User: A tryptophan stands out on a helix near the C-terminus of this target, a death-on-curing family toxin from a type II toxin-antitoxin system of Altericroceibacterium indicum. How does my minibinder meet it?

Target: MFAQKICSAARWIASPKRWPALVNEPRWLSVDDLITFNRLAVQQTGEPFSIRDQKLLESAWAKPQNHKTTKPQNHWHYGEQDIVLLAVQLLLDIARDHPFEQGNKRTAFAAADAFLYLNGYEMHAPDGTPLADLIVQAITGDVDEAMLISAVAWSTKAI

Starting binder: SLDDFFSFLSSISGASKSSQKKIRTDLFNLLRYIRKEEPSRSDARKAAEEFMRKYGLSKDNFKEGLKLLKKDVKKWFGRDFVEIVDFVLDVLDE

Backbone model:
Amino acid sequence: MFAQKICSAARWIASPKRWPALVNEPRWLSVDDLITFNRLAVQQTGEPFSIRDQKLLESAWAKPQNHKTTKPQNHWHYGEQDIVLLAVQLLLDIARDHPFEQGNKRTAFAAADAFLYLNGYEMHAPDGTPLADLIVQAITGDVDEAMLISAVAWSTKAI
Amino acid sequence: SLDDFFSFLSSISGASKSSQKKIRTDLFNLLRYIRKEEPSRSDARKAAEEFMRKYGLSKDNFKEGLKLLKKDVKKWFGRDFVEIVDFVLDVLDE
Repeated sequence: MFAQKICSAARWIASPKRWPALVNEPRWLSVDDLITFNRLAVQQTGEPFSIRDQKLLESAWAKPQNHKTTKPQNHWHYGEQDIVLLAVQLLLDIARDHPFEQGNKRTAFAAADAFLYLNGYEMHAPDGTPLADLIVQAITGDVDEAMLISAVAWSTKAI
Repeated sequence: SLDDFFSFLSSISGASKSSQKKIRTDLFNLLRYIRKEEPSRSDARKAAEEFMRKYGLSKDNFKEGLKLLKKDVKKWFGRDFVEIVDFVLDVLDE
């Protein structure tokens, strides 16, 4: 389901020229980045590229960014747990809202992976691992979001 | 199942859903600390005891919870998760 080639290309596209030390604000993907990830995903399977709903795409892109109004009052920077939470929120928003005609789950995974990478974290979730199955179950609501956050955090380390 | 673990936590802590989320987060942070830092058995025990104290867990209740967690999530987290949980269980048996 989640192609490793798409995630590798997404990380390269999102890769910073130099890794940030500590930041007060997460580094965000653009809407164009999400579109590019979807084009890569559907190209790999020979599916046509199409945006189903531009408003839903922009909404899914924006929702995790609203968390910066709720960031911890006692912290001067985002920690690993904050970044992982935002990555999972981005993943679930894209996958559930279906802003593209095809490839939404693959795009959601690539976006979350690239977002983590852009912010200095690397998720180790090879294709065919149980993490991919857990992500699908979280998308359908069979597993709660907190479980997905815990699993992603377990599979993620600082670069 | 994972529901079994959190039902267990609810029963011993009186936890709301928000409290269960925090307990879960702190538990996985403890396990990630042990995996990353590979502390001595003494330091690992201290960290586990601090977690138990924070949430009012007895050693027996915490060990039961870890066994449920291990059973419910080993297919999602891989063998290194099982090894870390088993390490904590062994440390608590001392």

Reply: That is target W154, surrounded by binder L31, R32, R35, F77, D80, F81 and I84. Nearby, the binder covers target M147 and S150 and forms salt bridges with target D144 and E80. All structures and binding effects here are computed, not measured.

User: What does F77Y do in the first round?

Reply: It is predicted to weaken binding. Binder F77, in helix 4, rests against target M147, S150, A151 and W154. The tyrosine variant has no reliable pose, but its added hydroxyl may be hard to accommodate on this largely nonpolar patch. The starting design remains the parent, the best design so far.

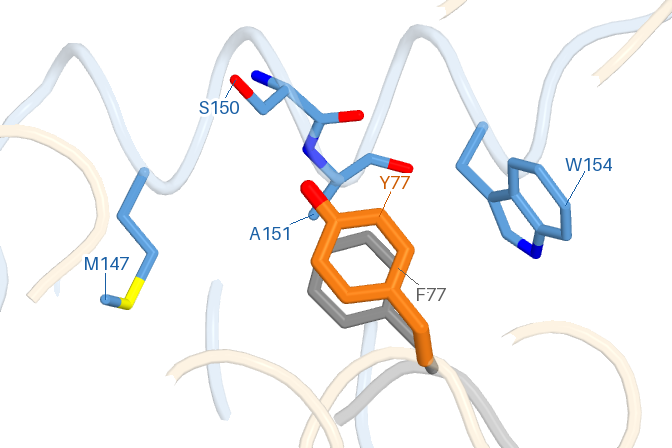
F77Y beside target M147, S150, A151 and W154, with the old side chain gray, the new one orange and target residues blue. Dashes in these pictures mark polar contacts in a single prediction; the text counts only contacts that most of the models share.

User: And R35L with F81I?

Reply: The pair is predicted to be deleterious and is dropped. Binder R35 in helix 2 and F81 in helix 5 both touch target W154, and R35 hydrogen-bonds to its backbone. A leucine side chain cannot make that bond, but the variant's placement is uncertain and neither mutation can be singled out.

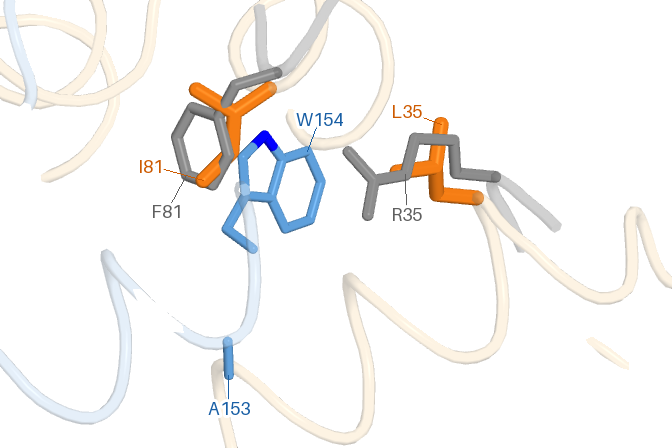
R35L and F81I near target A153 and W154.

User: What about F77L with F81H?

Reply: This is expected to be a weaker binder, so the parent stays. Both phenylalanines lie against target W154. Leucine gives up a flat ring and histidine adds polarity; either could matter, and no dependable pose emerges to show which.

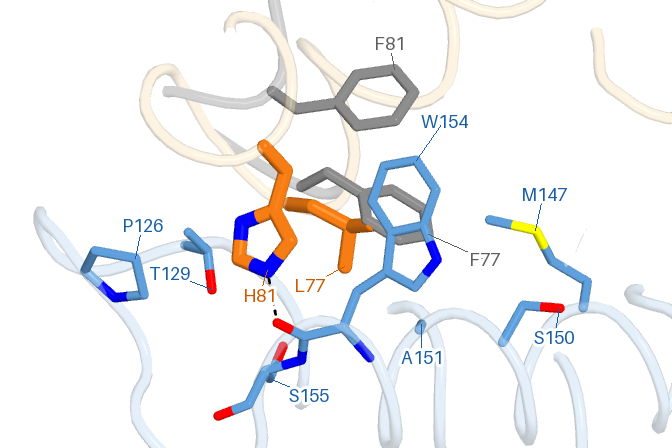
F77L and F81H with target residues including M147, S150, A151 and W154.

User: How does L2I fare?

Reply: It is predicted to be neutral and is not kept. The pose shifts, yet this helix 1 position touches target M147 with either side chain, suggesting that the two similarly sized hydrophobes serve equally well.

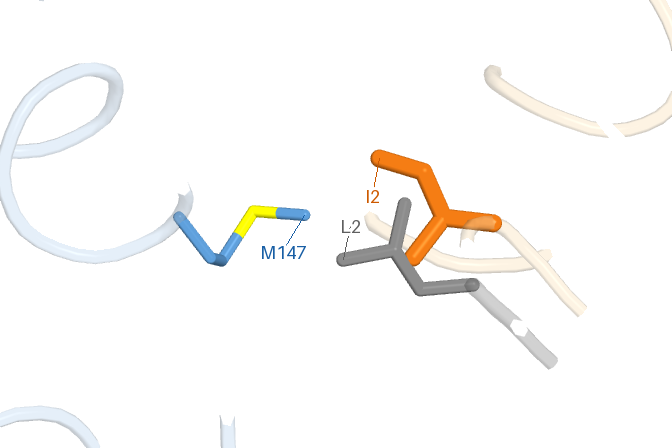
L2I beside target M147, with the old binder laid onto the new pose.

User: What happens with R32I?

Reply: The modelled interaction gets stronger, and this becomes the parent. Binder R32, in helix 2, has a salt bridge to target E80 and a hydrogen bond to the A153 backbone. Isoleucine gives up both, keeps packing against A153 and W154, and adds target Y78. Binder K36 takes over the A153 bond, binder D26 hydrogen-bonds to target W76, and binder K21 reaches target D144, though L31 leaves W154. A compact hydrophobe plausibly suits these aromatic neighbors better than a long, charged chain.

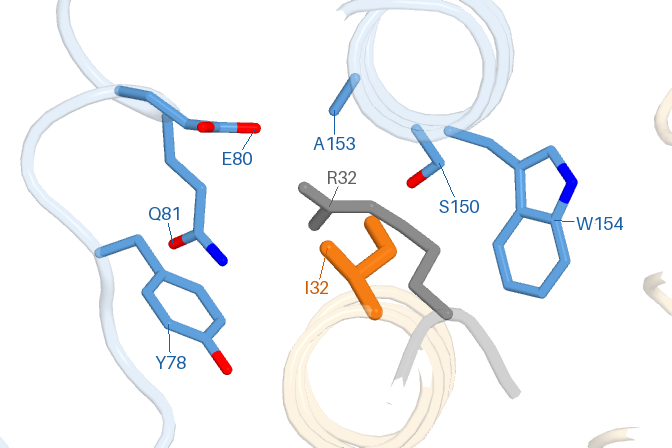
R32I among target Y78, E80, Q81, S150, A153 and W154.

User: And K21P on that parent?

Reply: It is predicted to weaken binding and is discarded. Binder K21 lies against target D144. Proline removes a positive charge near that acid and may distort helix 2, though the variant's pose is too uncertain to confirm either explanation.

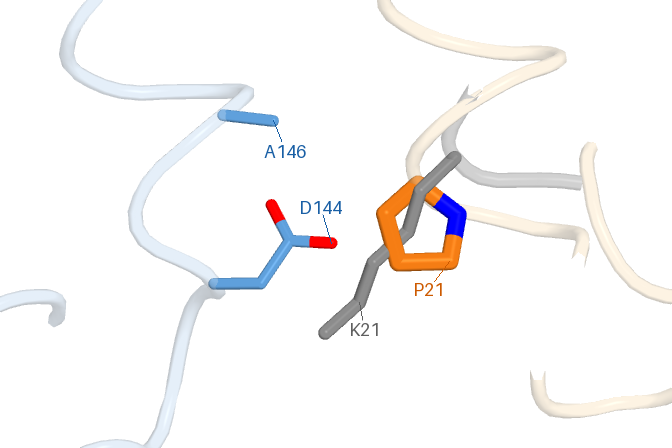
K21P near target D144 and A146.

User: What do T25N and F81S do together?

Reply: They are predicted to be beneficial, and both carry forward. Binder position 25, in helix 2, only grazes target A146 before and after, while the much smaller S81 still touches target W154. The pose shifts: binder K21 now forms a salt bridge with D144, L31 regains W154 and I32 meets S150, while D26 loses target W76. Less bulk at 81 may let the binder settle differently, but this round cannot divide the credit.

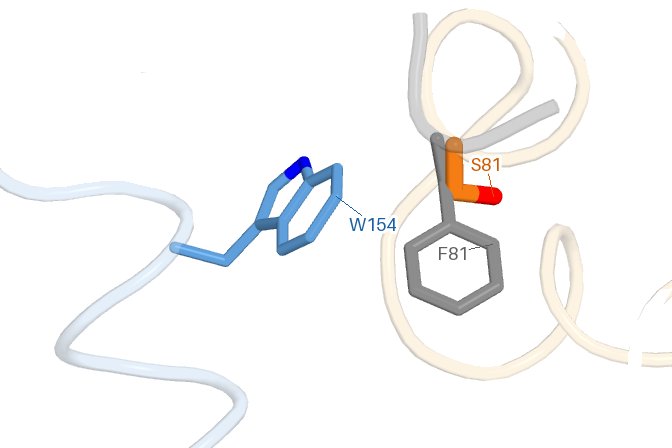
F81S beside target W154.

User: How about F77E with I84L?

Reply: The modelled interaction gets much weaker, so neither is kept. Binder F77 packs against target S150, A151 and W154, and I84, in helix 5, also meets W154. Burying a carboxylate in place of the ring is probably costly, but the variant cannot be placed with confidence, and I84L may contribute.

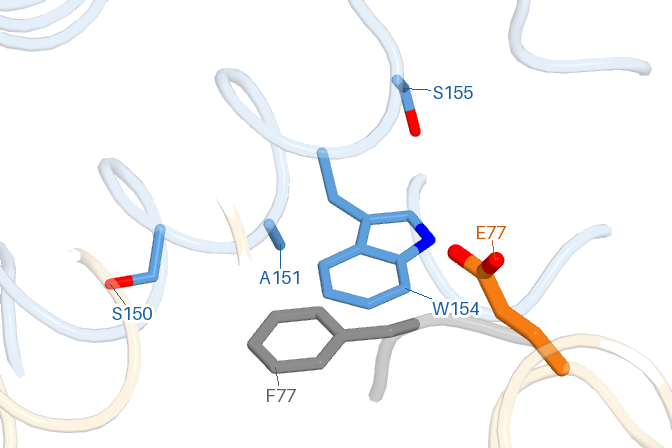
F77E near target S150, A151, W154 and S155, with the variant laid onto the earlier design's pose.

User: What is the effect of F28L?

Reply: Predicted binding is essentially unchanged, and the parent stays. Binder F28, in helix 2, covers target M147 and S150, whereas leucine reaches only M147. Binder L31 and D80 also stop packing against W154. Those contacts appear dispensable, and a smaller hydrophobe on M147 may suffice.

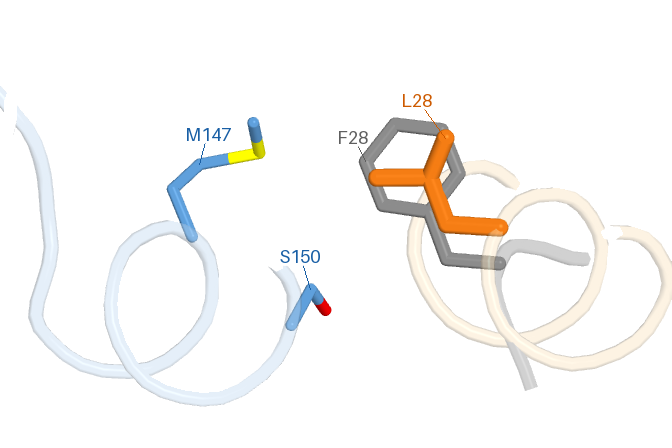
F28L beside target M147 and S150.

User: And R24Q with K75V?

Reply: This variant is expected to be a weaker binder and is set aside. Binder R24, in helix 2, pairs with target D144 and leans on M147; glutamine loses the salt bridge and only brushes M147. Position 75, in helix 4, stays marginal, skimming target P130 as lysine and both P130 and L134 as valine. The lost charge pair is the likelier cause, though it is not isolated here.

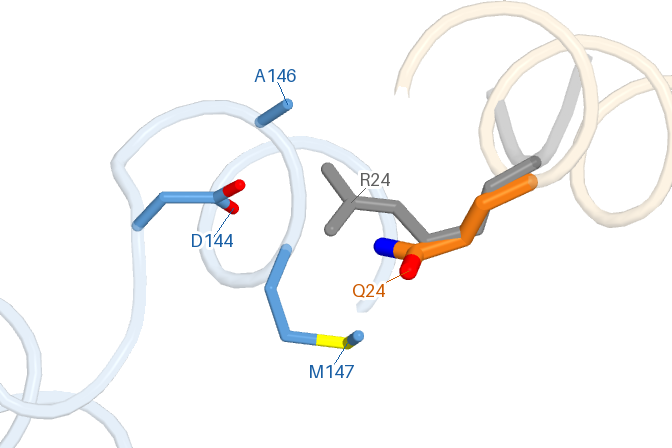
R24Q near target D144, A146 and M147.

User: What about K75L with F77Y?

Reply: Together they are predicted to be strongly deleterious, and both are dropped. Binder K75 hardly reaches target P130, while F77 is well packed against S150, A151 and W154. There is no trustworthy pose for the variant. Tyrosine is suspect given the first round, but K75L may add to the loss.

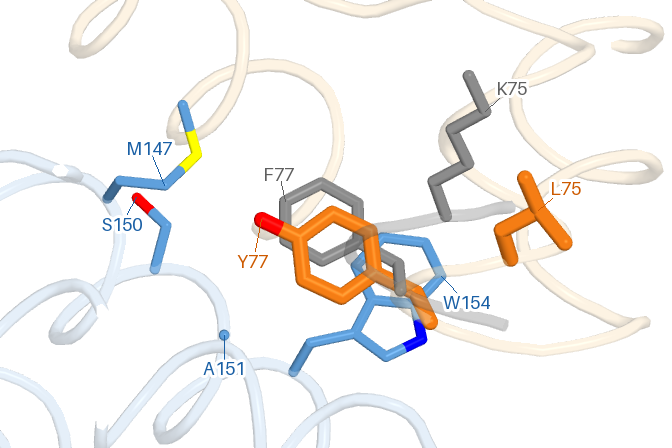
F77Y and K75L, with target M147, S150, A151 and W154.

User: What does R35H do?

Reply: It is predicted to strengthen binding and gives a new parent. Like arginine, binder H35 packs against target W154 and hydrogen-bonds to its backbone, and it adds a second hydrogen bond to that residue. Binder L31 and D80 lose their W154 contacts, including a hydrogen bond from D80. A short, polar ring may fit the tryptophan more precisely than flexible arginine.

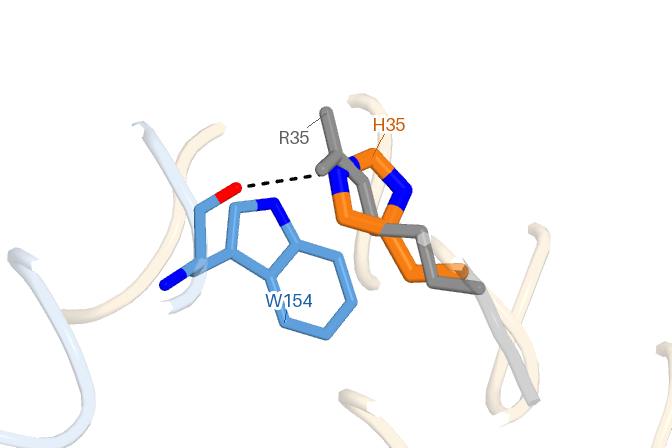
R35H beside target W154.

User: And K75P with S81F?

Reply: The result is expected to be a far weaker binder and is not adopted. Binder position 75 goes from grazing target P130 and L134 to grazing only P130. Position 81 still touches target W154, which binder K36 now meets too. These small changes do not explain the loss; proline could strain helix 4, or phenylalanine could crowd the site.

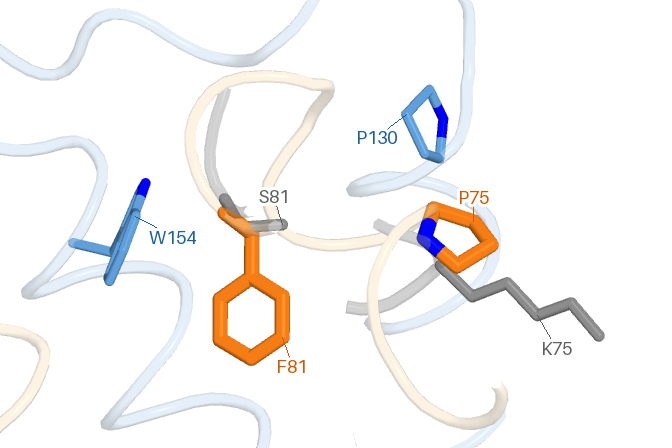
S81F and K75P near target P130 and W154.

User: What about S81F alone?

Reply: The modelled interaction again gets much weaker, so S81 stays. Phenylalanine touches target W154, but the pose shifts, binder I32 loses target S150, and H35 loses its second hydrogen bond to W154. A large loss therefore needs no proline at 75. In this parent, bulk at 81 seems to disturb the neighboring contacts.

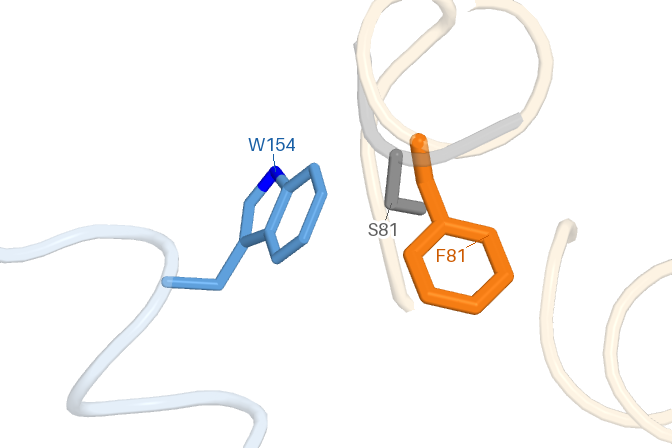
S81F beside target W154, with the old binder laid onto the new pose.

User: How does R24A fare?

Reply: It is predicted to weaken binding greatly, and the parent stands. Alanine loses both the salt bridge to target D144 and the packing against M147, leaving no lasting contact. Binder K36 gains a contact with W154, evidently too little to compensate. Together with the R24Q round, this suggests that arginine's charge and reach matter.

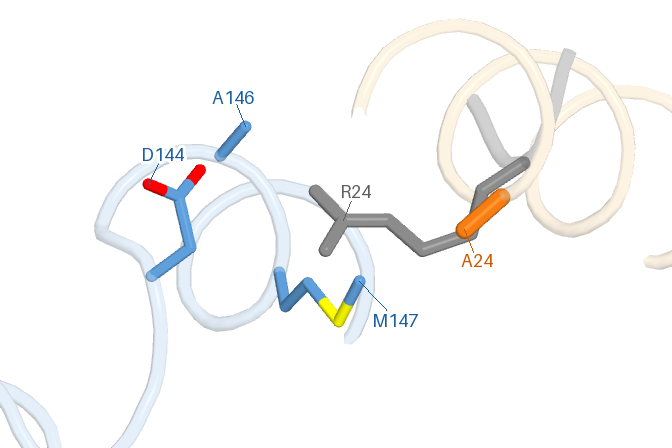
R24A near target D144, A146 and M147.

User: Which design is best overall, and what does this target want?

Reply: The best carries T25N, R32I, R35H and F81S. It has a confidently modelled interface and is expected to be a far stronger binder than the start.

Final binder: SLDDFFSFLSSISGASKSSQKKIRNDLFNLLIYIHKEEPSRSDARKAAEEFMRKYGLSKDNFKEGLKLLKKDVKKWFGRDSVEIVDFVLDVLDE

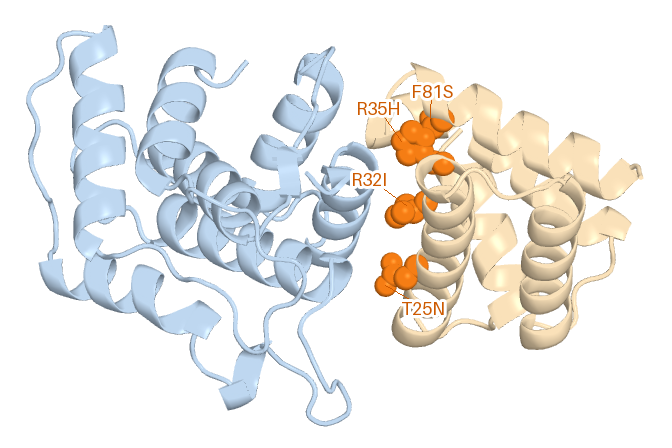
The whole final complex, with the target pale blue, the binder pale orange and side chains that differ from the start as orange spheres.

The predictions favor surrounding target W154 with complementary side chains: phenylalanine at binder 77, a compact hydrophobe at 32, a hydrogen-bonding histidine at 35 and a small serine at 81, with I84 alongside. Target M147 takes nonpolar cover from binder W76 and from phenylalanine or leucine at 28. Positive charges meet the flanking acids, binder R24 pairing with target D144 and binder K36 with target E80.

They disfavor shortening and neutralizing R24, restoring bulk at 81 in this design, and placing proline at 21. Every variant that replaces F77 is also predicted to bind more weakly, although those poses are uncertain and only tyrosine is tried alone.